The binder covered a largely helical, hydrophobic surface on a DNA-binding transcriptional regulator of the ArsR family from Pseudomonadota. One part lay near the start of the target chain, and the other along a late helix and its cysteine-rich tail. All structures and outcomes described here were computed rather than measured.

Target sequence: MDTKQTLAALAALAQESRLAVFRLLVQAGPTGLAASKIGEQLAIAPSSLSFHLKELSHAGLIVSRQEGRFVIYSADTGTMHGLIGFLTENCCGGGTC

Starting minibinder, 91 residues: QPPFELTDEIKAILEKYKDKSPMGRRLYDIFDAVGKAGENQEVLLLKALKKEAAKNPKPAQYLLAAFVKLLMGEKGAEEAFTKALEAAAKN

Computed backbone of the complex, before any changes:
């Protein structure tokens, strides 16, 4: 990840509902959750949740897949690790630590 | 479920360094303001640490990374955050 991508991901997480949604999906693991389960567990109205999921997806923090008639959301662990890696990348002048 | 809490260990580190380094003072002020907020403490802390890390000081970047791990619920993240906080506060 570059600086711009990192700042965009952090900005997407800097909102209470989006942070809560992201954390719930991290806890759910690769299995993920349908939007209805996310909204139920976090008490977020469907229209607000749809907007939050769109923002998280645009920031690269979540992905979705179709399972039957349901869209299942999960956290993108590659993006999470890329964010952490970027923040620690410069510890050895751009080399490995 | 709260993802982040100001533990006694965190408070002790902040008190220890608040008058011993410029970053120790800034971190004390950040956490004091976040602790006084009634809501959105994790979001407020994330924004403040992002601002510190954008100045490209290495300790602030490590602290932000540790906080992101804590928000993700990684095992051992609380201990890692405490260590990163103390390392940052010394500067």
């Amino acid at each position: 990840m570059d600086t711009k991508q990192t700042l965009a991901a952090l900005a997407a997480l800097a909102q209470e509902s989006r942070l809560a949604v992201f954390r719930l999906l991290v806890q759910a693991g690769p299995t993920g959750l349908a939007a209805s389960k996310i909204g139920e567990q976090l008490a977020i109205a469907p229209s607000s949740l749809s907007f939050h999921l769109k923002e998280l997806s645009h920031a690269g923090l979540i992905v979705s897949r179709q399972e039957g008639r349901f869209v299942i959301y999960s956290a993108d662990t590659g993006t999470m690790h890329g964010l952490i890696g970027f923040l620690t990348e410069n510890c050895c002048g751009g080399g490995t630590c | 479920q709260p993802p982040f809490e100001l533990t006694d260990e965190i408070k002790a580190i902040l008190e220890k360094y608040k008058d011993k380094s410029p970053m120790g003072r800034r971190l004390y002020d950040i956490f004091d303001a976040v602790g006084k907020a009634g809501e959105n403490q994790e979001v407020l802390l994330l924004k403040a640490l992002k601002k510190e890390a954008a100045k490209n000081p290495k300790p602030a970047q490590y602290l932000l990374a540790a906080f992101v791990k804590l928000l993700m619920g990684e095992k051992g993240a609380e201990e890692a955050f405490t260590k990163a906080l103390e390392a940052a506060a010394k500067n």

In the starting design, the binder's third helix lay against target L10, L13, A14, Q15 and L19, while its fourth covered target M80, I84, L87 and their neighbors. Each candidate was made from the current lead, initially this design, and compared with it.

K47I, in the third helix, scored far below the starting design. The lysine had rested against target A14, and the variant could not be placed reliably. A side chain branched close to the backbone may have fitted this spot less easily than flexible lysine.

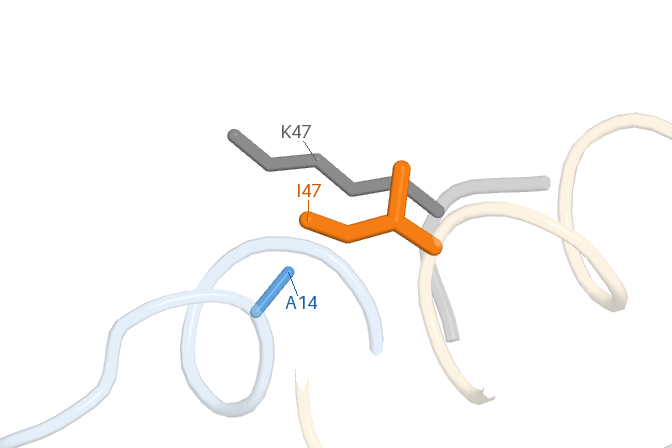
K47I beside target A14, with the old side chain in gray, the new one in orange and the target in blue. Each close-up shows one of several predicted models, with close polar atoms joined by dashes; a bond that most other predictions lack is treated as absent in the text.

M72D, in the fourth helix, also scored far below the current lead. Methionine had made a nonpolar contact with target M80, and no dependable binding mode emerged with aspartate. A short, charged side chain was probably costly to bury there.

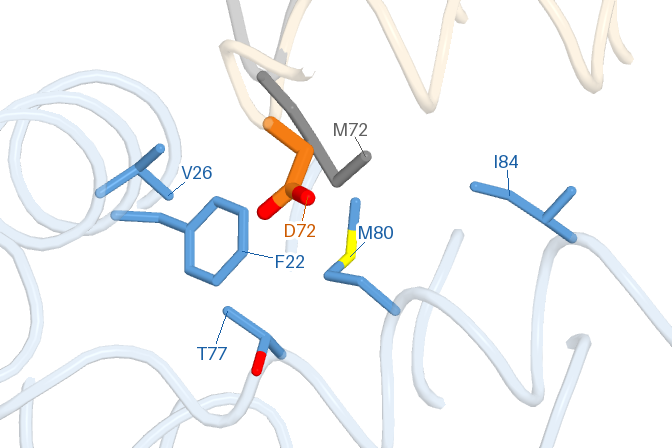
M72D with target F22, V26, T77, M80 and I84.

With L46V in the third helix, the candidate scored far below the current lead. Leucine had sat against target L13 and A14, whereas the variant's placement was uncertain. Valine is also hydrophobic, so its shorter reach or weaker preference for helices may have been responsible.

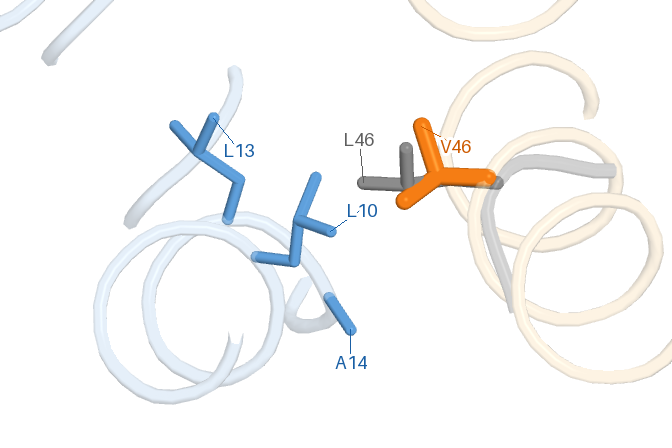
L46V with target L10, L13 and A14.

Q61N in the fourth helix and E74R in the following loop together scored above the current lead, and both were carried forward. Glutamine had only grazed target L87, while asparagine settled against target L87 and C91. Binder K58 also gained contact with target C92. Position 74 stayed at the fringe of target H81 and I84 despite its reversed charge. The contacts pointed toward position 61, but this pair alone could not assign credit.

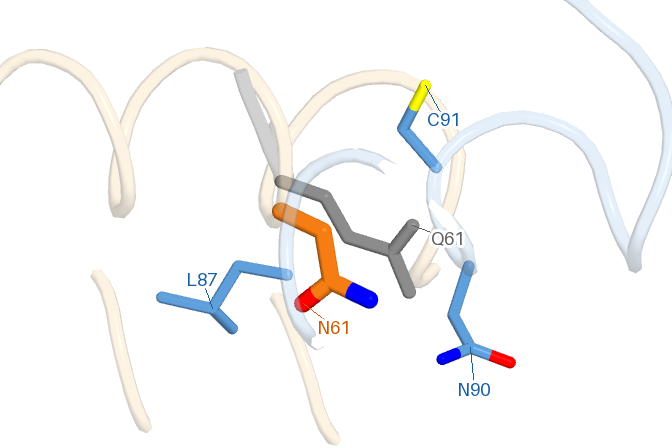
Q61N with target L87, N90 and C91.

The pairing of K50N in the third helix with L71V in the fourth scored far below the current lead. Binder K50 had leaned on target L10, and binder L71 on target L19, but the variant yielded no trustworthy complex. Both substitutions shortened a side chain facing a leucine, and either could have removed useful nonpolar contact.

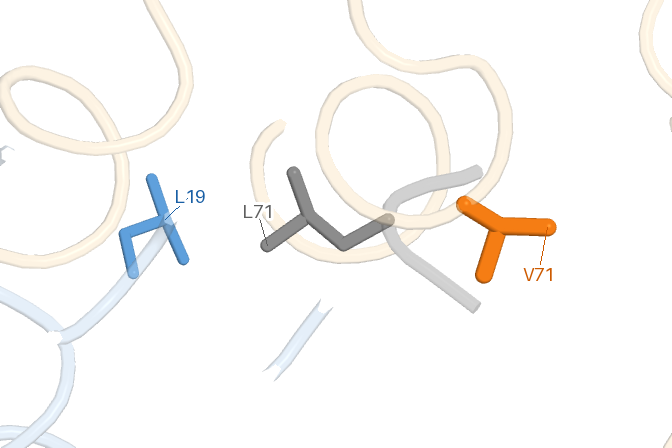
L71V with target L19.

Q1L, at the binder's N-terminus, scored far below the current lead. The glutamine had no consistent contact with the target, and the variant could not be positioned with confidence. The contacts did not explain this result.

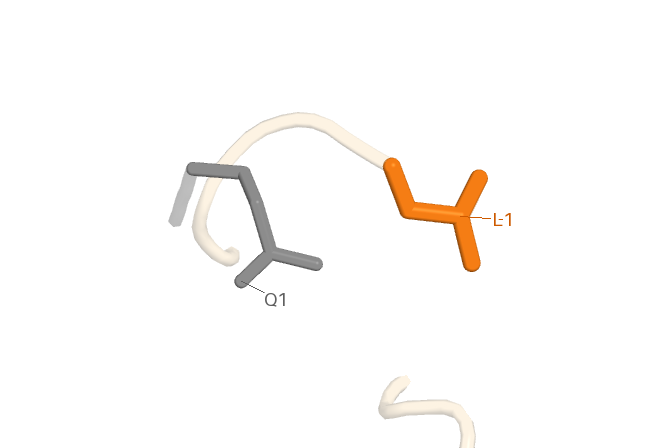
Q1L laid onto the earlier design's pose, with no target residue near enough to draw.

Combining N40S, in the loop before the third helix, with N61Q gave a candidate that scored far below the current lead. Binder N40 had touched target E16, and binder N61 had met target L87 and C91. With no reliable model of the new complex, the loss could not be traced to either the smaller serine or the longer glutamine.

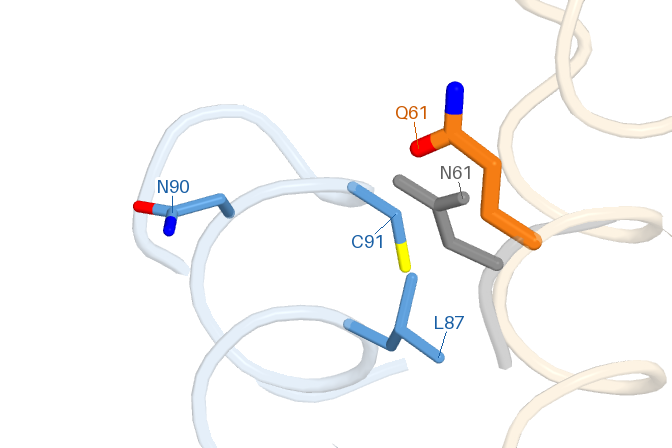
N61Q, made alongside N40S, with target L87, N90 and C91.

N61Q alone likewise scored far below the current lead. Asparagine's contacts with target L87 and C91 gave way to an uncertain placement. This candidate was simply the starting design plus E74R, which suggested that the earlier gain had depended on the shorter amide at position 61, at least in that background.

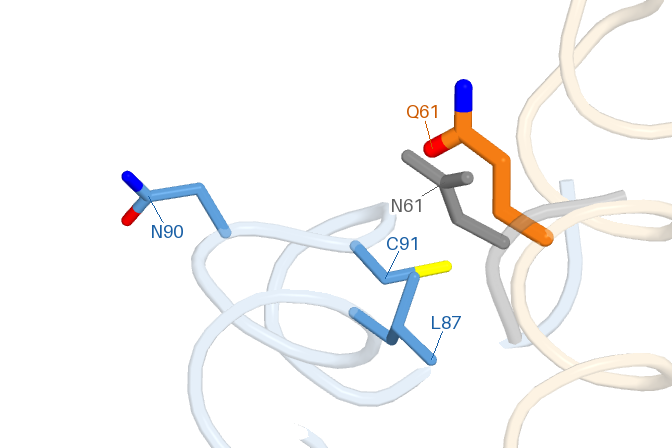
N61Q with target L87, N90 and C91.

K50I scored above the current lead and was kept. Isoleucine preserved lysine's contact with target L10, and binder L64 now reached that leucine too, although binder K58 lost target C92. A fully nonpolar side chain plausibly suited this hydrophobic patch, consistent with the poor showing of the pair that had put a short, polar asparagine here.

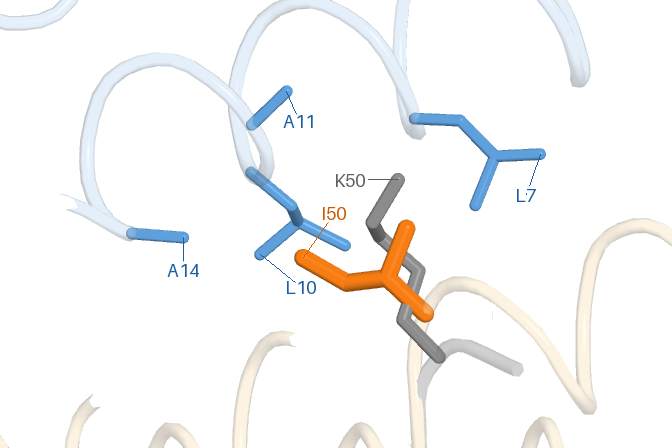
K50I with target L7, L10, A11 and A14.

K58M, in the loop before the fourth helix, scored about level with the current lead and was not retained. Lysine had only brushed target N90, and methionine found no lasting partner. Removing the charge apparently mattered little at so marginal a contact.

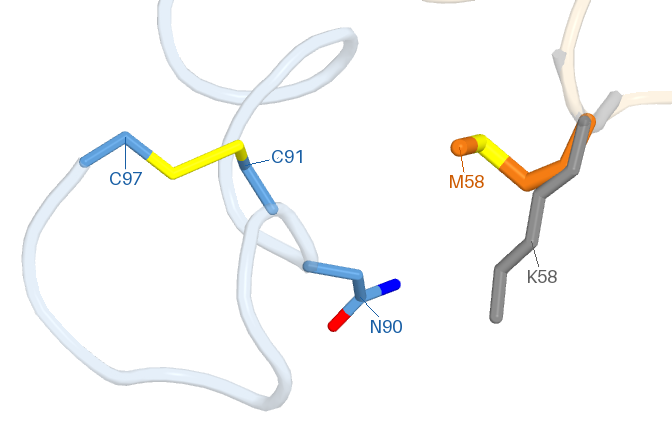
K58M with target N90, C91 and C97.

N61Q, now made in the presence of I50, scored above the current lead and was carried forward, restoring the starting residue. Both amides lay against target L87, so the contacts did not account for the gain. The same substitution had scored far below a lead containing K50, suggesting that the preferred length at position 61 depended on the rest of the interface.

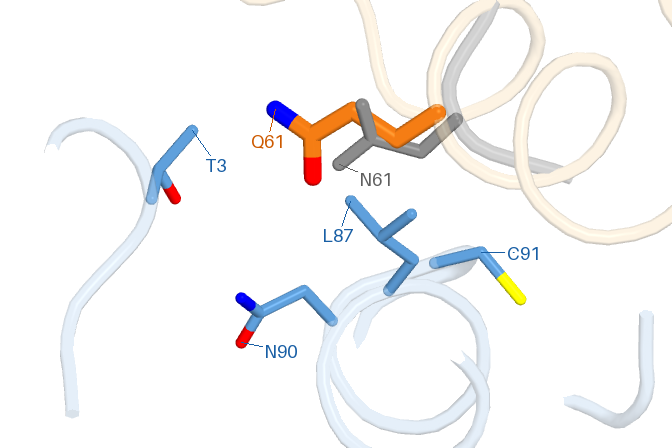
N61Q with target T3, L87, N90 and C91.

Together, N40S and L46Q scored far below the current lead. Binder N40 had contacted target E16, and binder L46 had covered target L13 and A14; the variant had no convincing placement. A polar amide in that nonpolar site was a plausible cause, given the earlier sensitivity to L46V, but the effect of N40S was never isolated.

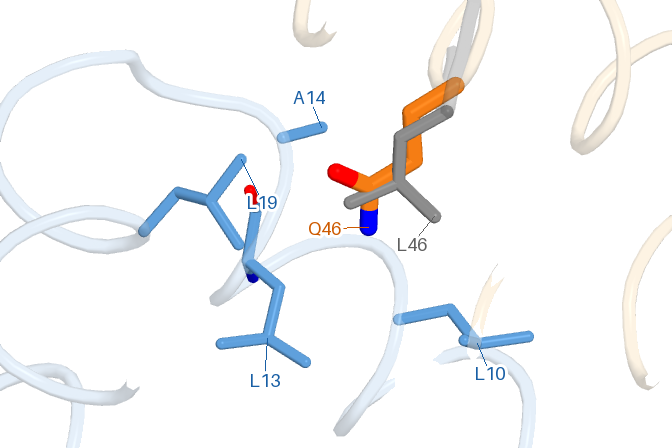
L46Q with target L10, L13, A14 and L19.

The candidate carrying V43F and L46V, both in the third helix, scored far below the current lead. Binder V43 had nestled among target A14, Q15, E16 and L19, next to binder L46 on target L13 and A14. The new complex was too uncertain to read. Phenylalanine may have crowded the site, but L46V had already caused a large drop by itself in the starting design.

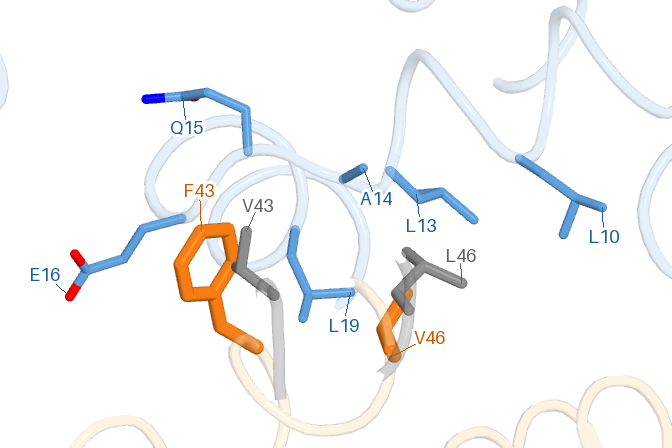
V43F and L46V with target L10, L13, A14, Q15, E16 and L19.

N40M scored roughly even with the current lead, which stayed unchanged. Methionine lay against target E16 as asparagine had, so this loop position did not appear to require an amide.

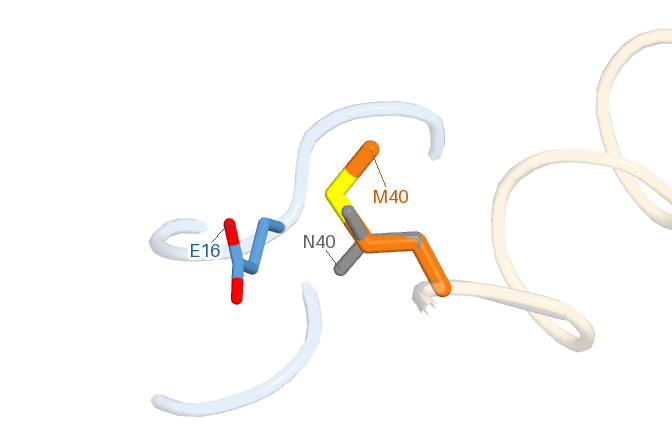
N40M with target E16.

D29N in the second helix, combined with Q61R, scored on a par with the current lead, and neither was kept. Position 29 made no stable target contact before or after. Arginine maintained glutamine's contact with target L87 and added a hydrogen bond to its backbone, yet the pair showed no net benefit. The cost of ordering a long, charged side chain may have offset that bond.

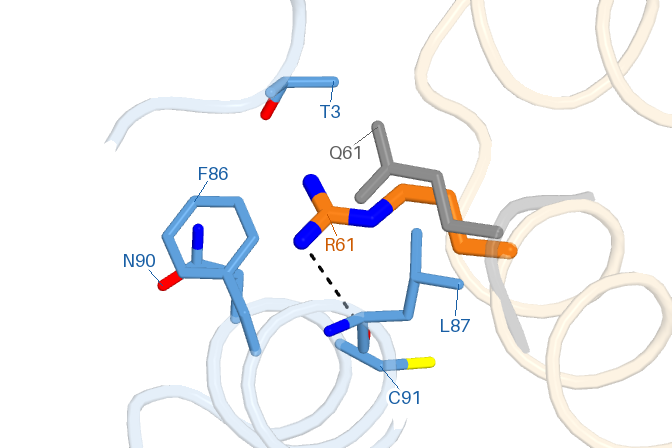
Q61R with target T3, F86, L87, N90 and C91.

Q1L and K58N together scored above the current lead, and both were kept. By this stage binder Q1 touched target R23. Leucine held that contact, reached the nonpolar target V26 and made a backbone hydrogen bond to target Q27, while binder P2 gained one to target R23. Binder K58 had lain against target N90 and C91, hydrogen bonding to the N90 backbone. The shorter asparagine instead met target C91 and C92 and bonded to the C92 backbone. Binder R74 lost a hydrogen bond to target H81. Either substitution could have contributed, although Q1L alone had fared badly in an earlier background.

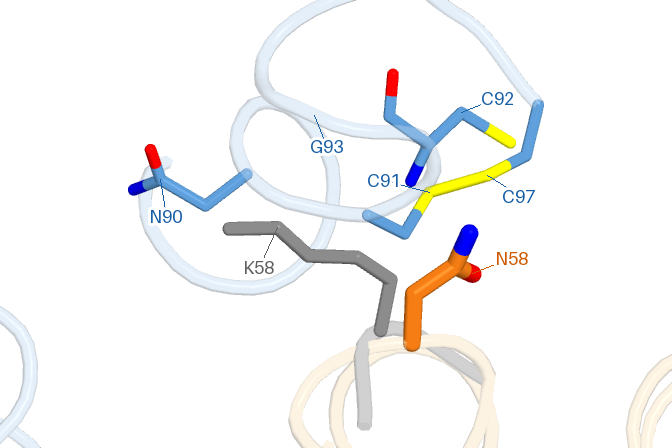
K58N with target N90, C91, C92, G93 and C97.

That candidate was the best overall. It scored far above the starting design, had a confidently predicted interface, and differed from the start by Q1L, K50I, K58N and E74R.

Final sequence: LPPFELTDEIKAILEKYKDKSPMGRRLYDIFDAVGKAGENQEVLLLKALIKEAAKNPNPAQYLLAAFVKLLMGRKGAEEAFTKALEAAAKN

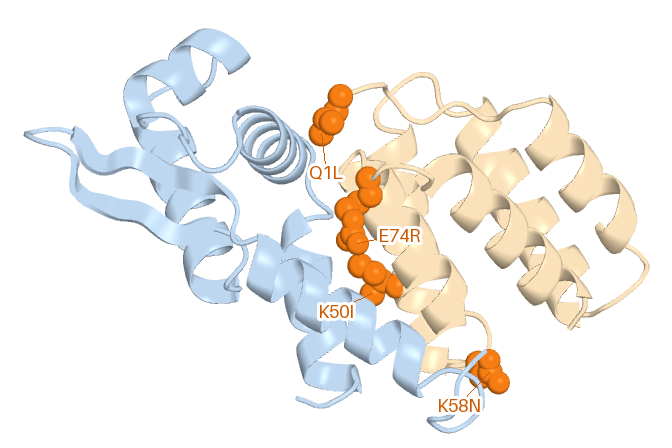
The whole final complex, with the target in pale blue, the binder in pale orange and side chains that differ from the start as orange spheres.

Against this target, the predictions favored a hydrophobic face built from two binder helices. The clearest preferences were leucine at 46 against target L13 and A14, isoleucine at 50 against target L10 and A11, methionine at 72 against target M80, and lysine over isoleucine at 47. Binder V43 sat against target A14 and L19, while binder Y62, L64, A65, V68 and K69 covered the region around target I84, L87 and T88, though that fourth-helix group was never varied. Binder E42, also untested, formed a modelled salt bridge with target R23.

The edges allowed more choice. Position 40 accepted asparagine or methionine, the better amide at 61 depended on the residue at 50, and L1 and N58 were favored as a pair. The predictions argued against aspartate at 72, valine at 46 and isoleucine at 47. More tentatively, because the evidence came only from pairs, they also disfavored serine at 40, a bulky ring at 43, polar amides at 46 or 50, and valine at 71.